User: The target is a DUF2007 domain-containing protein from Rhodobacterales, possibly just one domain of it, and the binder is a nanobody.

Target sequence: MKELLRTTDPTVIAFATVLLEGEGITAFAMDVHMSILDGSLGILPQRLMVADRDLFMARAILNDNGVEVLA

Starting nanobody: QVQLQESGGGLVQAGGSLRLSCAVSGSISNIVATGWYRQAPGKQREFVASILSSGLLLYRDSVKGRFTISRDNAKNTVYLQMNSLKPEDTAVYYCNAIQQVGRSGYRYAQYWGQGTQVTVSS

Here is the predicted structure of the unmutated complex.
């Protein structure tokens, strides 16, 4: 599994997940633990993960549609 | 449960402008994105633009700078202002909405309008 993007905006996770599924790519949302900074924070970022074999295509799809991904 | 009604399509000369409207009705709670896709004859449907409920605006690279998406919350309507139109923008334009369903937070339903034809002549 490879990290495709990380965001605190759950609507980006929703949009990207649906967009990729329409292209036949399964994506998984995972929370990021920020224990070093402050465990009481109410806003945690999420990671969108894809299979290693899908990473290149998933990046291309998201970039073409204005969603910023990890380089 | 969500109904989408497009309007504003038509025939326009290259370089011209059109504004598409998508009226959103029905059970509209938890809509996370409303936007536009298009499909030209013989081609796959492609994303054009979306406005996320967070306020983030997303555009296909080929329309960025020419098309502007906006929302009127009082009318539950999303607009696509299309300027500097080119013959390659000719397509049926579909409104699309994504709704978060269930309480787990990762199930989504999609809804589609009937489409409106945009034809750009040279």
């Amino acid at each position: 599994m490879k990290e495709l993007l990380r965001t605190t905006d759950p609507t980006v996770i929703a949009f990207a997940t649906v967009l990729l599924e329409g292209e036949g790519i399964t994506a998984f949302a995972m929370d990021v633990h920020m224990s070093i900074l402050d465990g009481s924070l109410g806003i945690l970022p999420q990671r969108l993960m894809v299979a290693d074999r899908d990473l290149f295509m998933a990046r291309a799809i998201l970039n073409d549609n204005g969603v910023e991904v990890l380089a | 449960q969500v109904q989408l009604q497009e309007s504003g399509g038509g025939l326009v000369q290259a370089g011209g402008s059109l504004r598409l409207s998508c009226a959103v009705s029905g059970s509209i709670s938890n809509i996370v994105a409303t936007g536009w896709y298009r499909q030209a004859p013989g081609k796959q449907r492609e994303f054009v633009a979306s406005i996320l409920s967070s306020g983030l605006l997303l555009y296909r690279d080929s329309v960025k700078g020419r098309f502007t998406i906006s929302r009127d919350n009082a009318k539950n309507t999303v607009y696509l202002q299309m300027n500097s139109l080119k013959p390659e923008d000719t397509a049926v334009y579909y409104c699309n909405a994504i709704q978060q369903v269930g309480r787990s937070g990762y199930r989504y339903a999609q809804y589609w309008g009937q489409g409106t034809q945009v034809t750009v002549s040279s």

How does this design sit on the target?

Expert: Structures and outcomes here are computed rather than measured, so every effect on binding is a prediction. Numbering is sequential along each chain, not by an antibody scheme.

The nanobody covers a largely nonpolar helix running from the target's Pro10 to Leu19. Its CDR1 residue Val32 and CDR2 residues Leu52 and Ser54 gather near the target's Thr11. Framework Phe47 and CDR2 Leu58 lie against the target's Phe15, while Ile98, Tyr108 and Gln110 of CDR3 meet Val18. The binder's Asp61 makes a backbone hydrogen bond with the target's Asp64, although this brings like charges close.

User: The first round is L52Y. What happens?

Expert: Leu52 rests against the target's Thr11, Val12 and Phe15. Tyrosine is expected to reduce affinity sharply. The variant has no reliable pose, so its contacts are unknown, but a long, rigid ring may not fit there. The starting design remains the parent, the best so far, on which each new substitution is made.

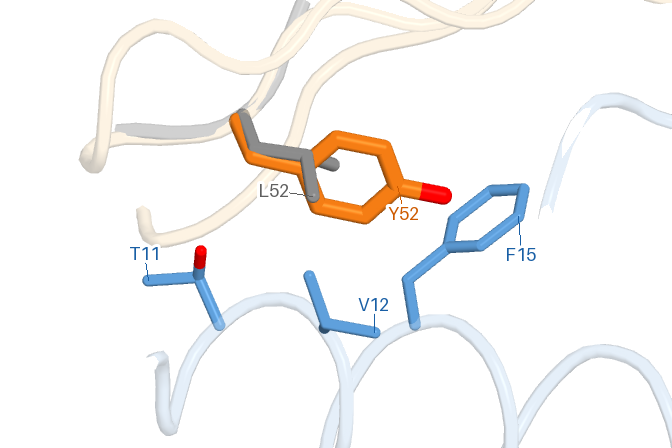
L52Y laid onto the parent's pose, with the old side chain gray, the new one orange, and the target's Thr11, Val12 and Phe15 blue. The close-ups each come from a single predicted structure, whose polar contacts are dashed; a bond that most other predictions lack is treated as absent in the text.

User: What about V32I?

Expert: The binder's Val32 touches the target's Thr11 and Ala14. Affinity is expected to stay about the same, so the parent stands. Ile32 keeps Ala14 but loses Thr11. Elsewhere, the binder's Leu58 gains Gly66 and its Tyr108 loses Thr17, so the extra carbon seems only to shuffle contacts.

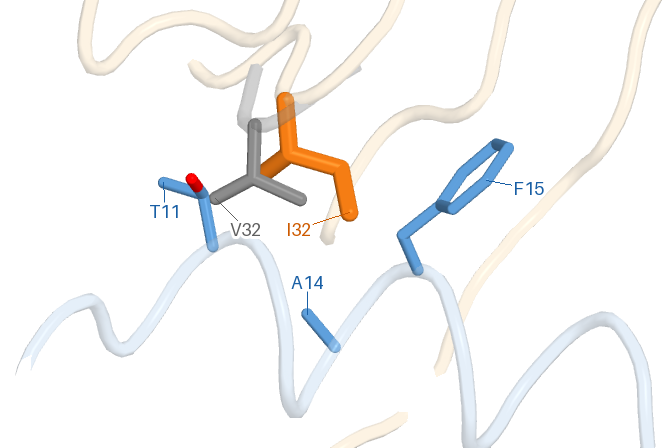
V32I beside the target's Thr11, Ala14 and Phe15.

User: And Q110N?

Expert: Gln110 leans on the target's Val18. Asparagine is expected to enhance affinity, and this variant becomes the parent. Asn110 only grazes Val18, but the binder's Tyr37 now meets Leu19, and its Tyr106 hydrogen-bonds to Asp31. The shorter amide may let neighboring parts of the nanobody settle closer.

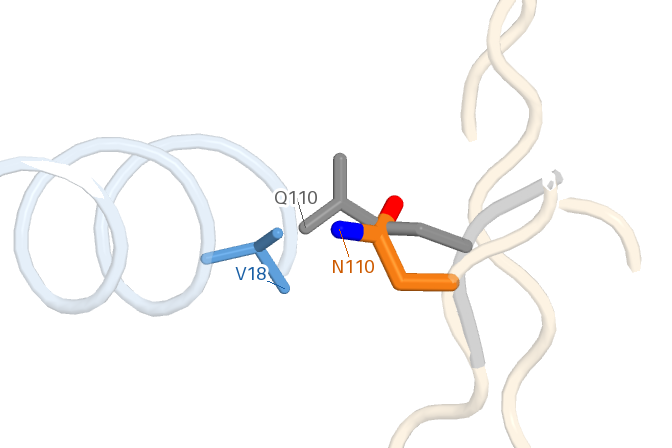
Q110N near the target's Val18.

User: What does Y108I do?

Expert: Tyr108 lies across the target's Ala14, Thr17 and Val18. The substitution is expected to reduce affinity and is dropped. Isoleucine reaches the same residues, yet the binder's Val32 loses Ala14, and its Tyr106 loses both Ala29 and the hydrogen bond to Asp31. The broad ring may help position the surrounding loops.

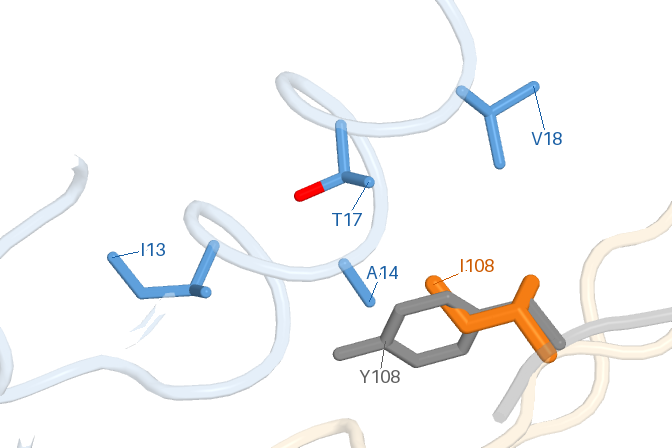
Y108I with the target's Ile13, Ala14, Thr17 and Val18.

User: How does Y106P+N110Q fare?

Expert: Tyr106 touches the target's Ala29 and hydrogen-bonds with Asp31, including its backbone, while Asn110 brushes Val18. Together the substitutions are expected to reduce affinity, so neither is kept. Pro106 makes no lasting contact, Gln110 returns to Val18, and the binder's Tyr37 leaves Leu19. Proline cannot donate those hydrogen bonds, but the pair also undoes Q110N, so the loss cannot be assigned to proline alone.

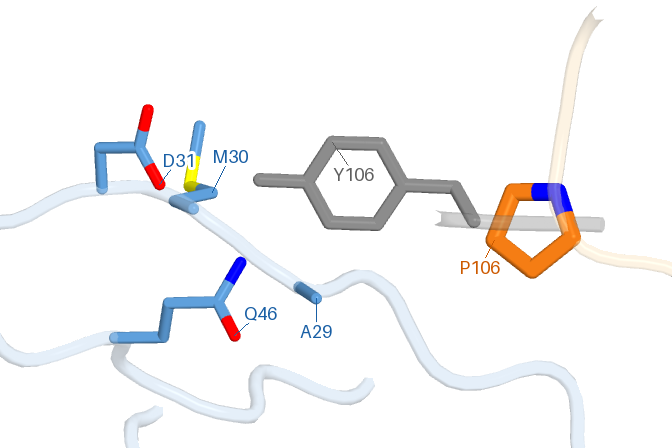
Y106P with the target's Ala29, Met30, Asp31 and Gln46.

User: What comes of S54T?

Expert: Ser54 hydrogen-bonds to the target's Asp9 and Thr11. Little change in affinity is expected, and serine stays. Threonine preserves the bonds and nestles against both partners, while the binder's Val32 slips off Ala14. The hydroxyl they share is probably what counts.

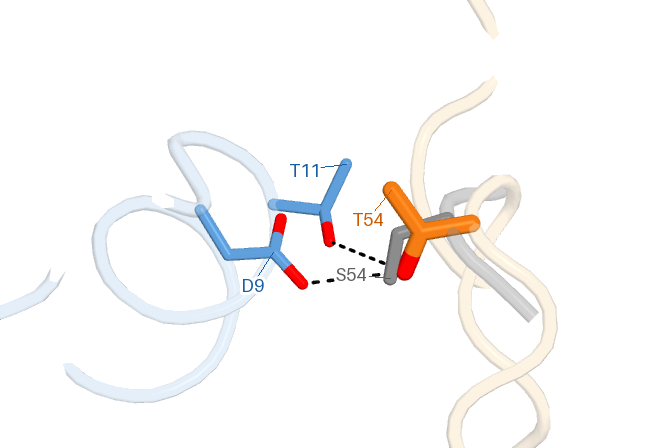
S54T next to the target's Asp9 and Thr11.

User: This round is L58F.

Expert: Leu58 sits against the target's Phe15 and Val67. Phenylalanine is expected to enhance affinity, giving a new parent that also carries Q110N. The ring keeps those contacts and adds Val12 and Gly66, although the binder's Tyr37 loses Leu19. It likely covers more of the nonpolar surface between the helix and the target's C-terminal loop.

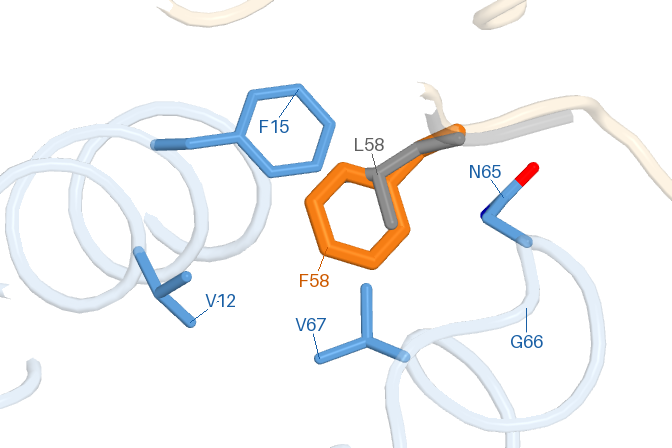
L58F among the target's Val12, Phe15, Asn65, Gly66 and Val67.

User: What about G102S?

Expert: Gly102, in CDR3, has no stable contact with the target. Affinity is expected to be essentially unchanged, and the parent is retained. Serine makes no stable contact either, so its hydroxyl apparently finds no partner on the target.

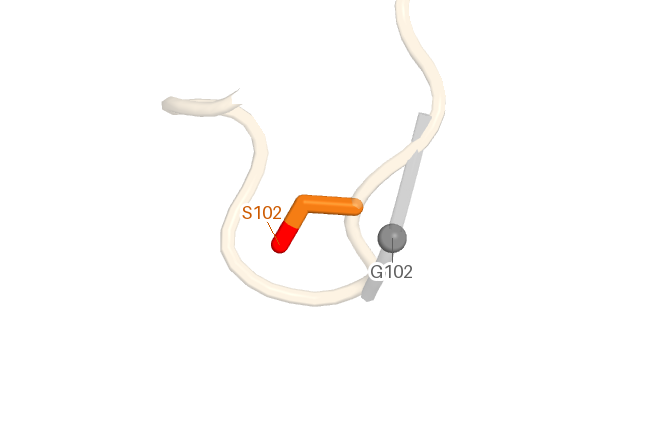
G102S, with no target residue near enough to draw.

User: And L52N?

Expert: Leu52 still meets the target's Thr11, Val12 and Phe15. Asparagine is expected to reduce affinity greatly, so leucine stays. Asn52 touches Thr11 and hydrogen-bonds with it, backbone included, but gives up Val12 and Phe15. Those polar bonds seem a poor exchange for covering a hydrophobic patch.

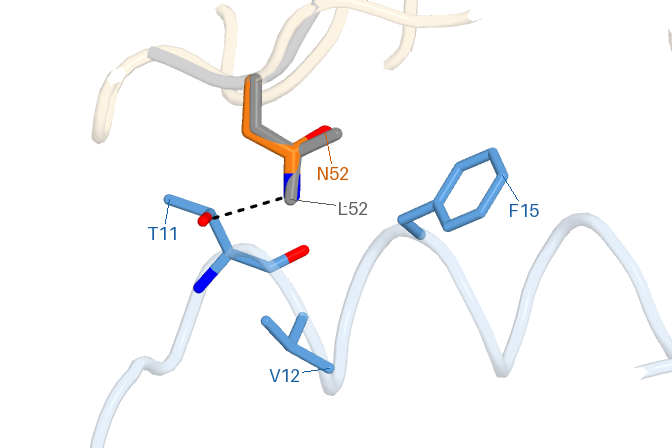
L52N with the target's Thr11, Val12 and Phe15.

User: What is the effect of L57K?

Expert: Leu57, in CDR2, does not engage the target consistently. With lysine, expected affinity is about level, and the substitution is set aside. Lys57 also stays clear, though the binder's Val32 loses Ala14. The charge is probably tolerated because it lies outside the interface.

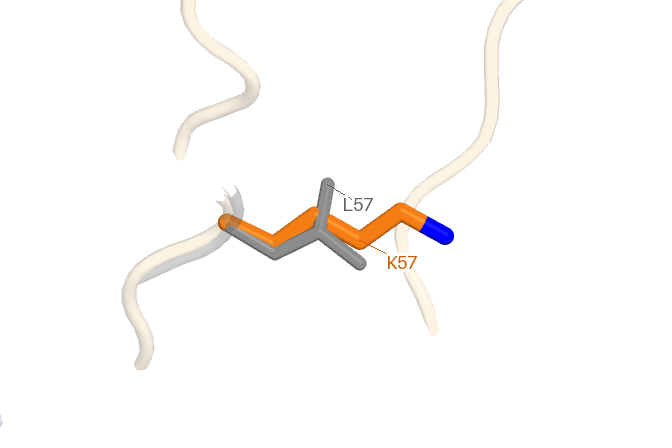
L57K, with no target residue within drawing range.

User: What happens with L52W+Y108W?

Expert: Leu52 covers the target's Thr11, Val12 and Phe15, and Tyr108 covers Ala14, Thr17 and Val18. This pair is expected to reduce affinity by a wide margin and is discarded. The nanobody shifts: Trp52 lands on Phe15, Val18 and Leu37, while Trp108 meets Thr17, Glu21 and Met34, hydrogen-bonding to Glu21. The binder's Val32 loses Thr11 and Ala14, and its Ser50 loses Phe15. The added bulk probably disrupts the original fit, though neither tryptophan is tested alone.

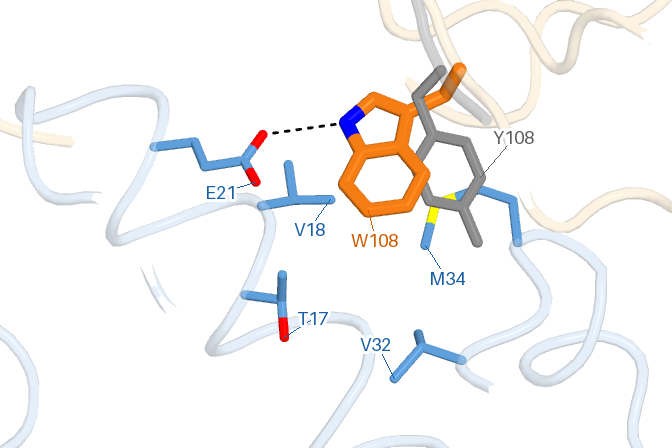
Y108W, with the old binder laid onto the new pose, beside the target's Thr17, Val18, Glu21, Val32 and Met34.

User: How about V32M+A109P?

Expert: The binder's Val32 touches the target's Thr11 and Ala14, whereas Ala109 has no lasting contact. The combination is expected to enhance affinity, and both join the parent. Met32 keeps those contacts and extends to Pro10. Pro109 stays off the target, but the binder's Asn110 takes over Val18 from Tyr108. Methionine's flexible reach may help, as may proline's stiffening of CDR3; their contributions cannot be separated.

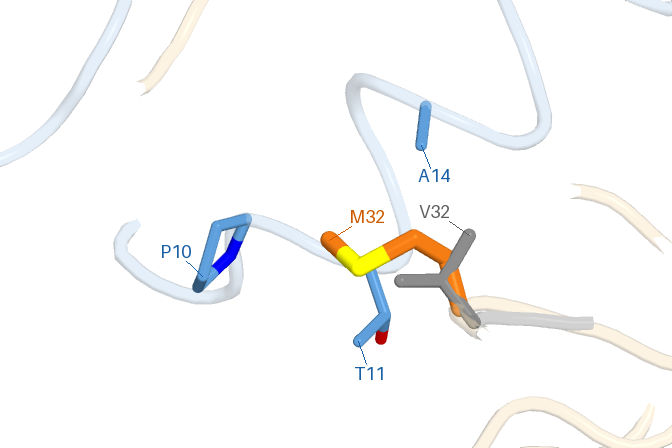
V32M with the target's Pro10, Thr11 and Ala14.

User: This round pairs L56I+G102S.

Expert: Leu56 just skims the target's Asp9 and Val12, and Gly102 stays away. No appreciable change in affinity is expected, so the parent holds. Ile56 skims the same residues and Ser102 again finds no steady partner, suggesting that both positions are peripheral.

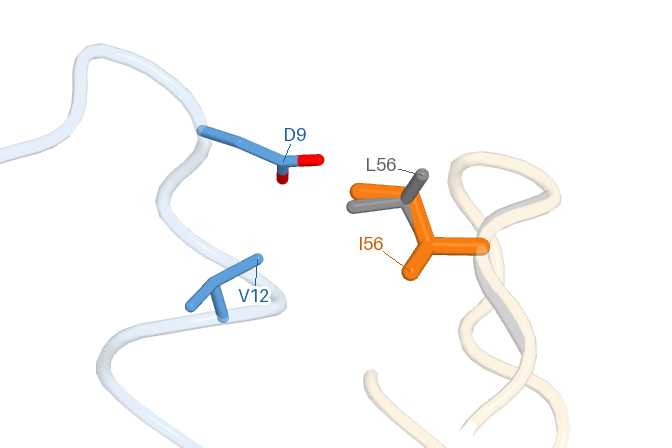
L56I near the target's Asp9 and Val12.

User: What does L52I do?

Expert: Leu52 is seated against the target's Thr11, Val12 and Phe15. Its isomer is expected to reduce affinity steeply and is not adopted. Ile52 touches the same residues, and the only loss is the snug fit of the binder's Ser54 against Thr11. The contacts hardly explain so large an effect. Branching closer to the backbone may suit the site poorly, which, alongside tyrosine and asparagine, suggests a need for leucine's particular shape.

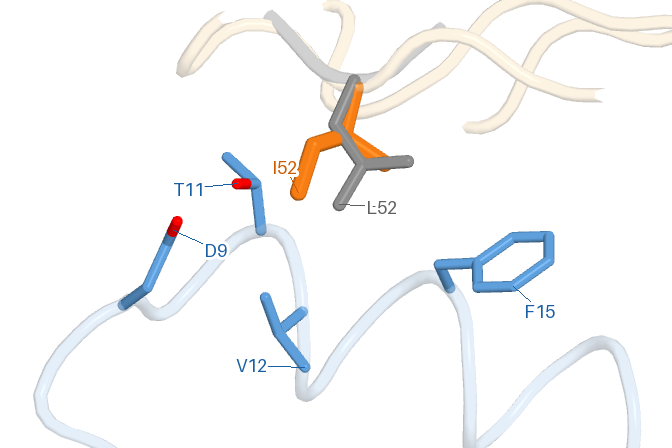
L52I with the target's Asp9, Thr11, Val12 and Phe15.

User: And S50N+S53N?

Expert: In CDR2, Ser50 touches the target's Phe15 and Ser53 grazes Thr11. The asparagines are expected to reduce affinity, so both serines remain. Each keeps its predecessor's contact, while the binder's Ser54 fits less closely against Thr11. Larger polar groups may crowd the loop, but the contacts do not show which substitution is responsible.

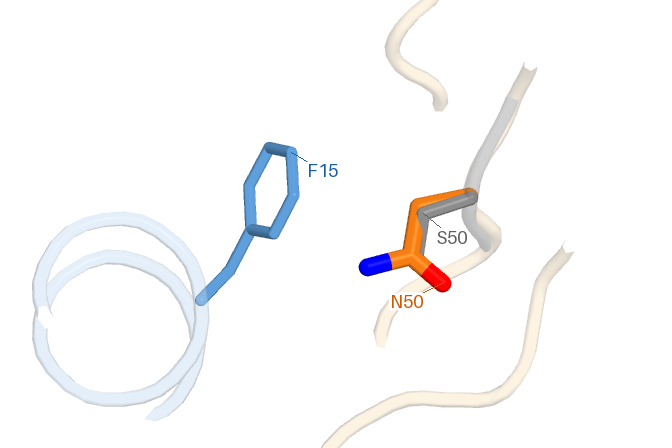
S50N beside the target's Phe15.

User: What comes of L52A+S54R?

Expert: Leu52 lies on the target's Thr11, Val12 and Phe15, and Ser54 hydrogen-bonds to Asp9 and Thr11. Expected affinity is greatly reduced, leaving the parent in place. No dependable pose emerges. Alanine could leave a hydrophobic gap, and arginine may be too long for serine's niche despite the nearby aspartate. Either or both could be the cause.

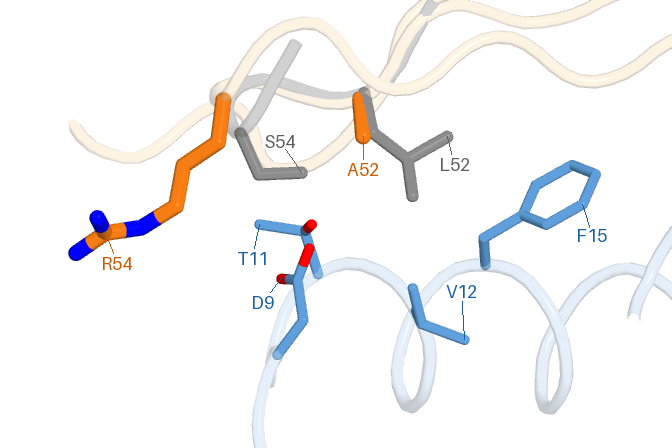
L52A+S54R laid onto the parent's pose, with the target's Asp9, Thr11, Val12 and Phe15.

User: Which design is best overall?

Expert: The one carrying V32M+L58F+A109P+Q110N. Together these are expected to enhance affinity greatly over the start, and the interface is predicted with confidence.

Final nanobody: QVQLQESGGGLVQAGGSLRLSCAVSGSISNIMATGWYRQAPGKQREFVASILSSGLLFYRDSVKGRFTISRDNAKNTVYLQMNSLKPEDTAVYYCNAIQQVGRSGYRYPNYWGQGTQVTVSS

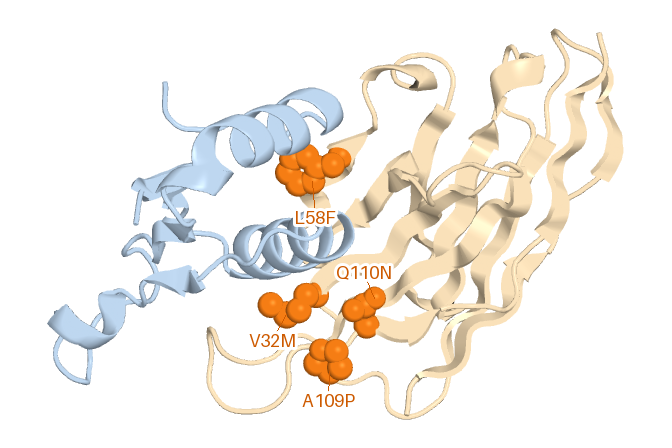
The final complex, with the target pale blue, the binder pale orange, and side chains that differ from the start as orange spheres.

User: What does this target want from a binder?

Expert: The predictions favor close, nonpolar coverage of its helix around Phe15. On the binder, that means leucine at 52 and phenylalanine at 58, supported by Phe47 and Ile98. They also favor a small hydroxyl side chain at 54 for the target's Asp9 and Thr11, tyrosine over isoleucine at 108, and the shorter amide at 110. Met32, reaching the target's Pro10, is favored in combination with Pro109. Framework Asp61 keeps its backbone bond to the target's Asp64, while binder positions 56, 57 and 102 seem indifferent to the substitutions tried.

Above all, the predictions argue against replacing Leu52, whether with an aromatic ring, a polar amide or even isoleucine. They also disfavor enlarging Ser50 and Ser53 together to asparagine, and giving up hydrophobic fit for extra hydrogen bonds.